An arginine on one of the target's helices stands out at this site, with another arginine and a lysine lined up before it in a positively charged strip. The target is a MarR family transcriptional regulator from Burkholderiaceae, and the binder is an 86-residue minibinder. All structures and outcomes here are computed predictions, untested by experiment.

Target sequence: MTSRKPSSKSKKSPNTAMRRFDLEHFVPYRLLRITTRITAIASRRYAENLGITIPESRVINVLASKGPMSTFQIADNTGMDRAKVSRATQRLTASGRLTRAVNENDKRLILLTLTDSGWTLYQRLLEILEHFEREIADAIHTDGTEQLLKLIGKLDHAFETFPVDDEPE

Starting binder: QTMEERLEEIRNTKKPEVKRALFNTFEDDLADAEAQALKEMRRYLRRQAGPGAGTAAGREILEGALEEIRQAFKGLREYARNKVYN

Co-folded model of the target and the binder:
């Protein structure tokens, strides 16, 4: 990724001694790094305990929460691209966690639904998530978790209003 | 972690279900990388061709470059599967 030098408006460049951006105190970078670590942990735990990938866990979650769906509806509800949904649903079907049914009102529409094995997998996934929540509470305490979620919510709301192409003055 | 280190870790994973899930994760990551490479190549070649991107010659050049990318990733998938499972 190429970095862009800031535009200077002054004809005189004061001593701007080798300025360096401190990523360790830049919140977006810290959030990215934490997300990367969480994804690595989740990926390993899902593989070791459930034999599934993260995309597969997201498919299981949305079907458990919202009921039977087509692959198109799964992509729409999870934000995953269609190719990723297709691979995840194919793997889950092959392992007996999903089954296909033809929509009675439109036989071209195939709905996916959880089998008994899929529901059992979902219950085990919930245990992994609950354990992770306890680990977080142990690390930053319950009040720390509540405050973090509050601050994340404030940032999430603020980001909705940030202009995408606003340049620094 | 390099691709080779990651594949070696997967190769050395003993439980079949776990190995398969780790390899499926690797394949998903590779598919994401391929999709990004195709997107960037399409954007680059359309910019270089400008109005000529819509011509038969421009489309042929673009499709040839995209196919080369697809073949490279196909080879990577085949290599990775053989390394992990053989």
């Amino acid at each position: 990724m190429t970095s862009r030098k800031p535009s200077s408006k002054s004809k005189k460049s004061p001593n701007t001694a080798m300025r360096r951006f401190d990523l360790e105190h830049f919140v977006p970078y810290r959030l990215l790094r934490i997300t990367t670590r969480i994804t690595a942990i989740a990926s390993r735990r899902y593989a070791e305990n459930l034999g599934i990938t993260i995309p597969e866990s997201r498919v299981i979650n949305v079907l458990a929460s919202k009921g039977p769906m087509s692959t198109f509806q799964i992509a729409d509800n999870t934000g995953m691209d269609r190719a990723k949904v297709s691979r995840a649903t194919q793997r889950l079907t092959a392992s007996g966690r999903l089954t296909r049914a033809v929509n009675e009102n439109d036989k071209r529409l195939i709905l996916l639904t959880l089998t008994d094995s899929g529901w059992t997998l979902y219950q085990r996934l919930l245990e992994i998530l609950e354990h992770f929540e306890r680990e977080i509470a142990d690390a930053i305490h319950t009040d720390g978790t509540e405050q973090l979620l509050k601050l994340i919510g404030k940032l999430d709301h603020a980001f909705e209003t940030f202009p995408v192409d606003d340049e620094p003055e | 972690q390099t691709m080779e280190e990651r594949l070696e870790e997967i190769r050395n994973t003993k439980k079949p279900e776990v190995k398969r899930a780790l390899f499926n994760t690797f394949e998903d990551d590779l598919a994401d990388a391929e999709a990004q490479a195709l997107k960037e190549m399409r954007r680059y070649l359309r910019r270089q061709a400008g109005p000529g991107a819509g011509t038969a010659a421009g489309r042929e050049i673009l499709e040839g470059a995209l196919e080369e990318i697809r073949q490279a990733f196909k080879g990577l998938r085949e290599y990775a599967r053989n390394k992990v499972y053989n």

That arginine is Arg91. The binder's second helix sets Asn24 against it, while Asp28 forms salt bridges with it and the target's Arg87. The binder's Asp32 pairs with Lys84, though it also lies near the target's like-charged Asp81. Earlier in the helix, Val18, Ala21 and Leu22 gather around the target's Ala47.

## Step 1: L22Y

The binder's Leu22 rests against the target's Ala47. With tyrosine here, the design ranks higher. Tyr22 keeps that contact, extends to the target's Glu48 and hydrogen bonds to it, although a salt bridge from the binder's Glu9 to Arg44 disappears. A ring tipped with a hydroxyl probably suits a spot where a methyl group adjoins a carboxylate. This becomes the working design.

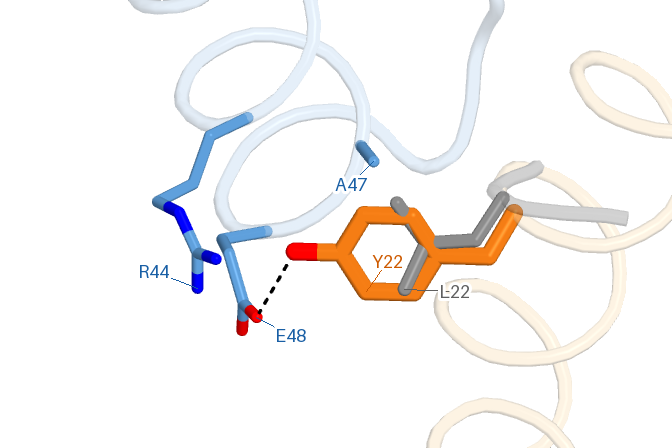
L22Y beside Arg44, Ala47 and Glu48, with the old side chain gray, the new one orange and target residues blue. The close-ups each come from a single predicted structure, whose polar contacts are dashed; the text counts only contacts that most of the models share.

## Step 2: A21K+D32E

Ala21 nestles against the target's Ala47, Gly51 and Ile52, and Asp32 pairs with Lys84. Changing both is predicted to be severely damaging. No reliable binding pose emerges, so the edits are dropped. Lysine may be too long and too charged for alanine's niche, but the glutamate could also be responsible.

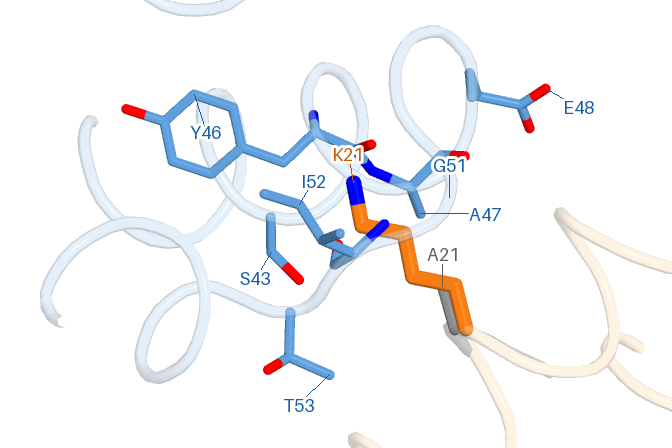
A21K laid onto the earlier pose, near the target's Ala47, Gly51 and Ile52.

## Step 3: A21L+E27R

Ala21 is in the same niche, and the binder's Glu27 only grazes Arg91. This variant ranks far lower and is discarded. It too cannot be placed confidently on the target. Crowding at position 21 would explain both the leucine and lysine results, though Arg27 would also bring positive charge toward Arg91, and neither edit is tested alone.

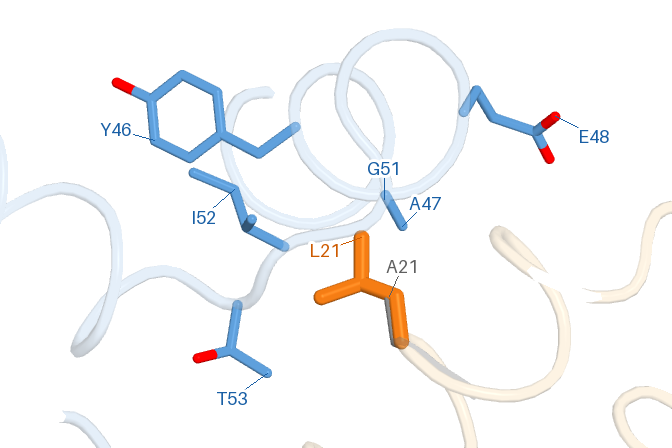
A21L laid onto the earlier pose, with the target's Ala47, Gly51 and Ile52 around it.

## Step 4: I61K+E68P+N82D

Ile61, Glu68 and Asn82 belong to the binder's third helix and make no lasting contact with the target. The combination is superior by the score, and all three edits are carried forward. The new residues also stay off the target, so contacts do not explain the gain, and no single edit can take the credit.

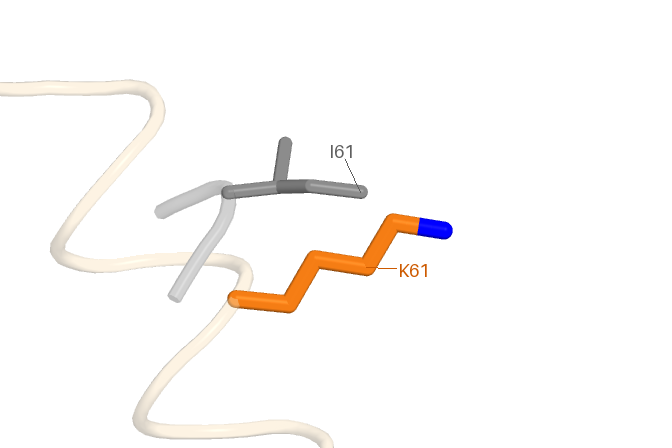
I61K, with no target residue close enough to draw.

## Step 5: V18Y+A31Q+D32E

On the binder's second helix, Val18 leans on the target's Ala47 and Glu48, Ala31 brushes Arg87, and Asp32 pairs with Lys84. The result is far inferior by the score and is set aside. There is no trustworthy pose to inspect. Every edit enlarges a side chain facing the target, which may spoil the fit. D32E is shared with step 2, making it a suspect, but it never appears alone.

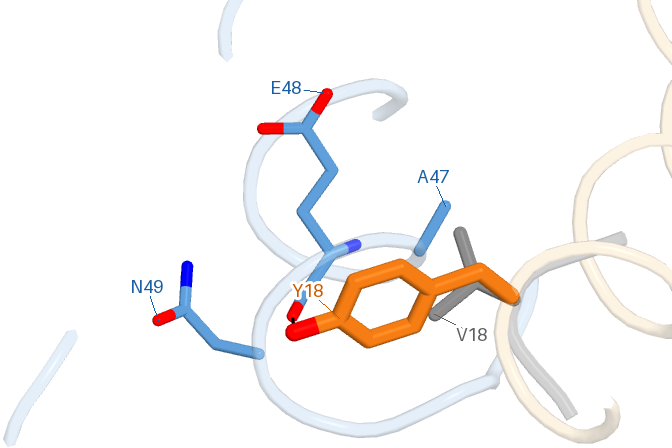
V18Y next to the target's Ala47, Glu48 and Asn49.

## Step 6: M41R+R77L

Neither Met41, in the binder's second helix, nor Arg77, in its third, has a steady partner on the target. The pair of edits is predicted to be advantageous and joins the working design. Arg41 and Leu77 do not engage the target either. An effect on the binder's own fold is possible, but the contacts offer no explanation.

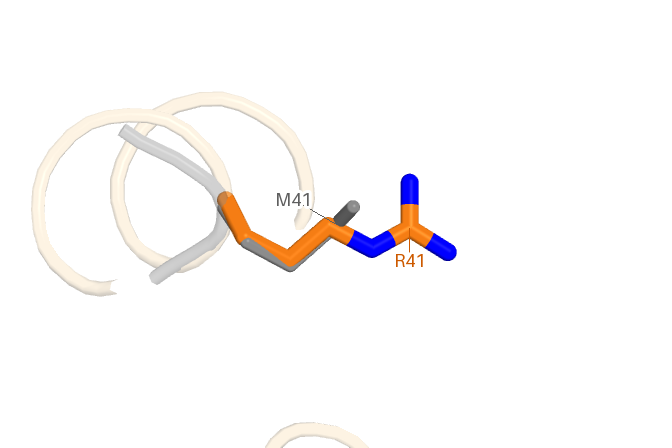
M41R, with no target residue within drawing range.

## Step 7: A72E+Y85F

Ala72 and Tyr85 sit in the binder's third helix, off the interface. These edits are predicted to be tolerated, with no clear gain, and are not kept. Neither replacement reaches the target. Elsewhere, the binder's Glu27 settles against Arg87, to no evident benefit.

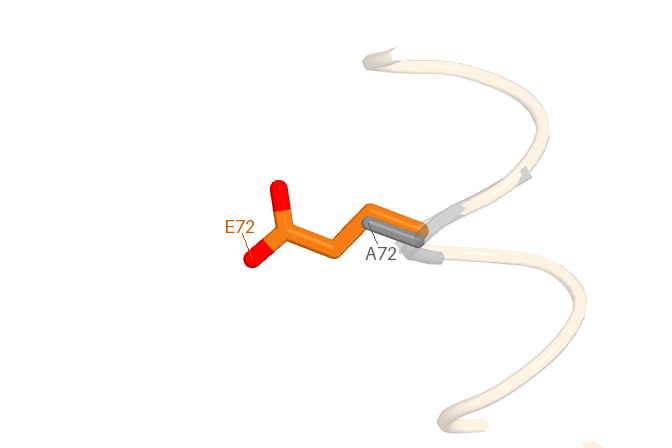
A72E, with no target residue nearby to show.

## Step 8: N24E

The binder's Asn24 lies against Arg91. Glutamate here is expected to reduce affinity sharply. Glu24 keeps the packing and even forms a salt bridge with Arg91, but it also comes close to the target's Glu56. Repulsion between the carboxylates probably outweighs the new pairing, a reminder to check what else surrounds an inviting charge. Asn24 stays.

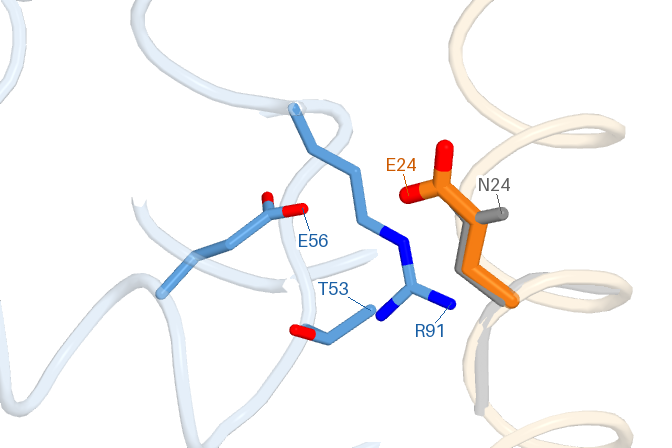
N24E among the target's Thr53, Glu56 and Arg91.

## Step 9: T25H

The binder's Thr25 makes only glancing contact with the target's Ser43 and Thr53. The histidine variant ranks lower and is left behind. His25 hydrogen bonds to Ser43, and Asn24 gains a hydrogen bond to Arg91, so the contacts do not account for the loss. Perhaps the ring is awkward to accommodate here.

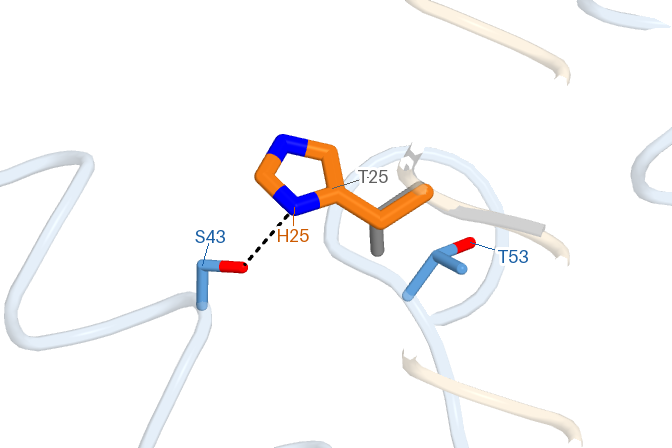
T25H alongside the target's Ser43 and Thr53.

## Step 10: A72E

Ala72, which has no steady target contact, now changes on its own. The ranking is essentially unchanged, and the edit is not adopted. Glu72 finds no partner on the target, in keeping with step 7.

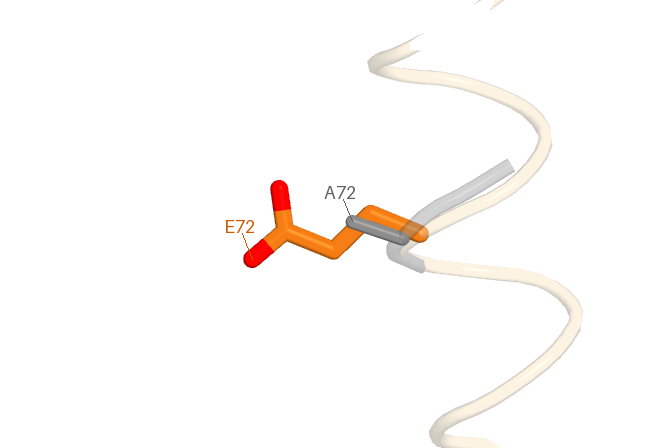
A72E, too far from the target for any of its residues to be drawn.

## Step 11: G58H

Gly58 lies in the binder's third helix, clear of the target. Histidine is predicted to be tolerated, leaving the working design as it is. The added ring makes no lasting target contact, which probably explains why it matters so little.

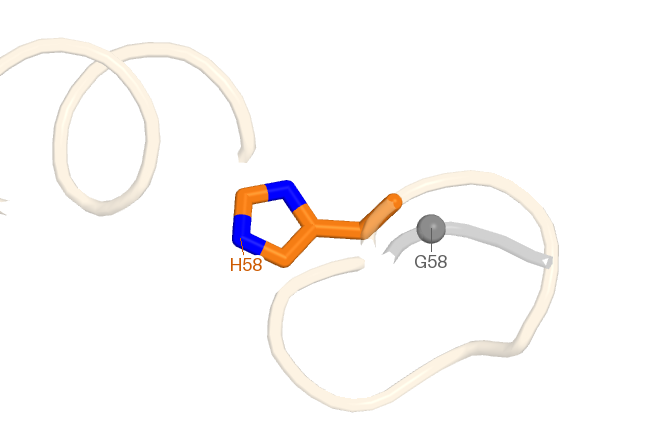
G58H, with no target residue near enough to include.

## Step 12: E9D+K14P+E78D

Glu9 in the binder's first helix lost its salt bridge in step 1. Like Lys14 in a loop and Glu78 in the third helix, it has no steady hold on the target. By the score, the variant is level with the working design, and it is not retained. All three replacements remain off the interface.

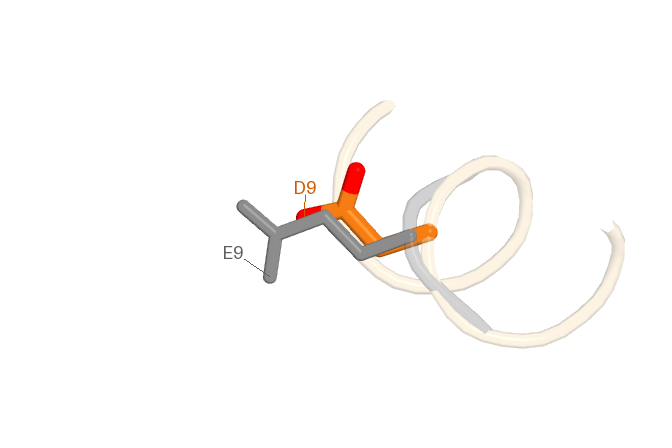
E9D, with no target residue in range.

## Step 13: N24S

Asn24, the binder residue resting on Arg91, changes to a smaller neutral one. Serine is expected to reduce affinity, though less drastically than glutamate, so asparagine is kept. Ser24 still packs against Arg91 and hydrogen bonds to it, leaving no obvious cause in the contacts. Asparagine may fill the space better than serine while avoiding glutamate's charge.

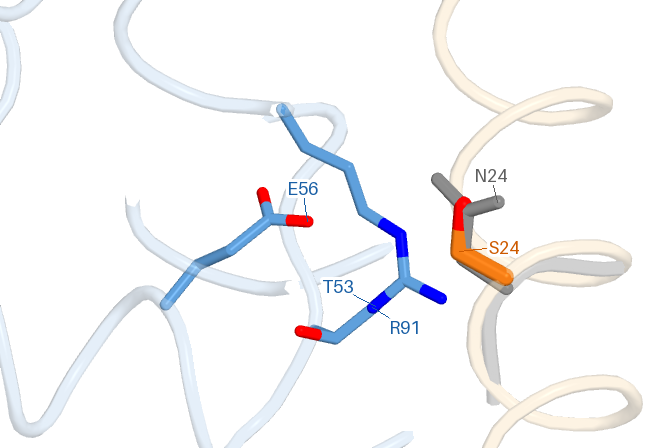
N24S with the target's Thr53, Glu56 and Arg91.

## Step 14: Y22R+E27S+D28M

The binder's Tyr22 covers Ala47 and Glu48 and hydrogen bonds to the latter. Glu27 by now forms a salt bridge with Arg91, and Asp28 pairs with both Arg87 and Arg91. Replacing all three ranks far lower, and the edits are dropped. No convincing pose remains. Losing the acids that face the arginines is a likely cause, but it cannot be separated from losing the tyrosine.

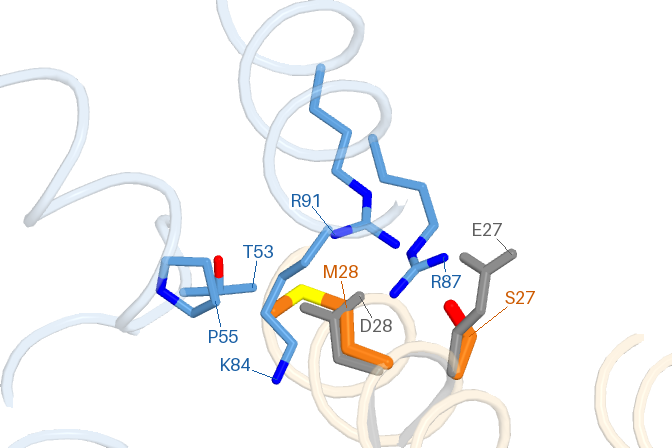
D28M and E27S laid onto the earlier pose, near the target's Lys84, Arg87 and Arg91.

## Step 15: K14P+T55S

Lys14 and Thr55 occupy binder loops without steady target contacts. The predicted effect is negligible, and neither edit is carried forward. Pro14 and Ser55 likewise stay away from the target.

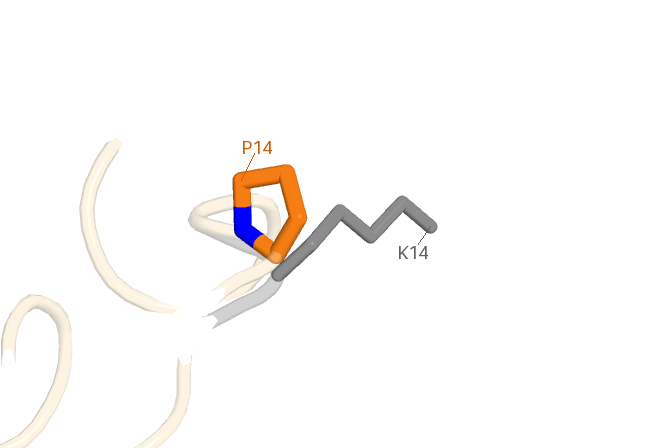
K14P, with no target residue close enough to appear.

## What this target wants from a binder

The best design overall is the one from step 6, carrying L22Y+M41R+I61K+E68P+R77L+N82D. It ranks far higher than the start and has a confidently predicted interface, although Tyr22 is its only edited residue in steady contact with the target.

Final binder: QTMEERLEEIRNTKKPEVKRAYFNTFEDDLADAEAQALKERRRYLRRQAGPGAGTAAGREKLEGALEPIRQAFKGLLEYARDKVYN

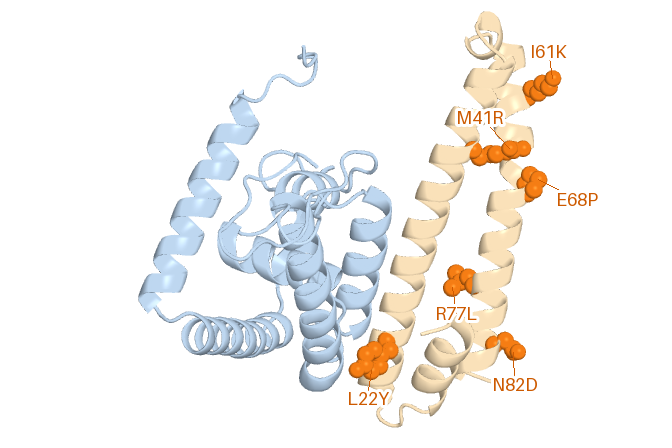
The final complex, with the target pale blue, the binder pale orange and side chains that differ from the start as orange spheres.

The predictions favor a binder whose second helix spans two patches. At the patch formed by the target's Ala47, Glu48, Gly51 and Ile52, they favor tyrosine over leucine at binder position 22, where it can both pack and hydrogen bond. Compact, nonpolar Val18 and Ala21 complete the fit. Larger residues at those two positions fare badly, though only ever alongside other edits.

Along the basic strip, the favored design uses acids: Glu27 for Arg91, Asp28 for Arg87 and Arg91, and Asp32 for Lys84. Support for each comes from its contacts and from combined edits. Single edits give firmer guidance nearby, favoring neutral asparagine over glutamate or serine at position 24, and threonine over histidine at 25.

The predictions argue against placing negative charge near the target's Glu56 and, more tentatively, against adding bulk to the contact face outside position 22 or removing its acids. An extra hydrogen bond or salt bridge does not by itself make a design rank higher. Positions away from the interface are forgiving in these predictions, and some combinations there help for reasons the contacts do not reveal.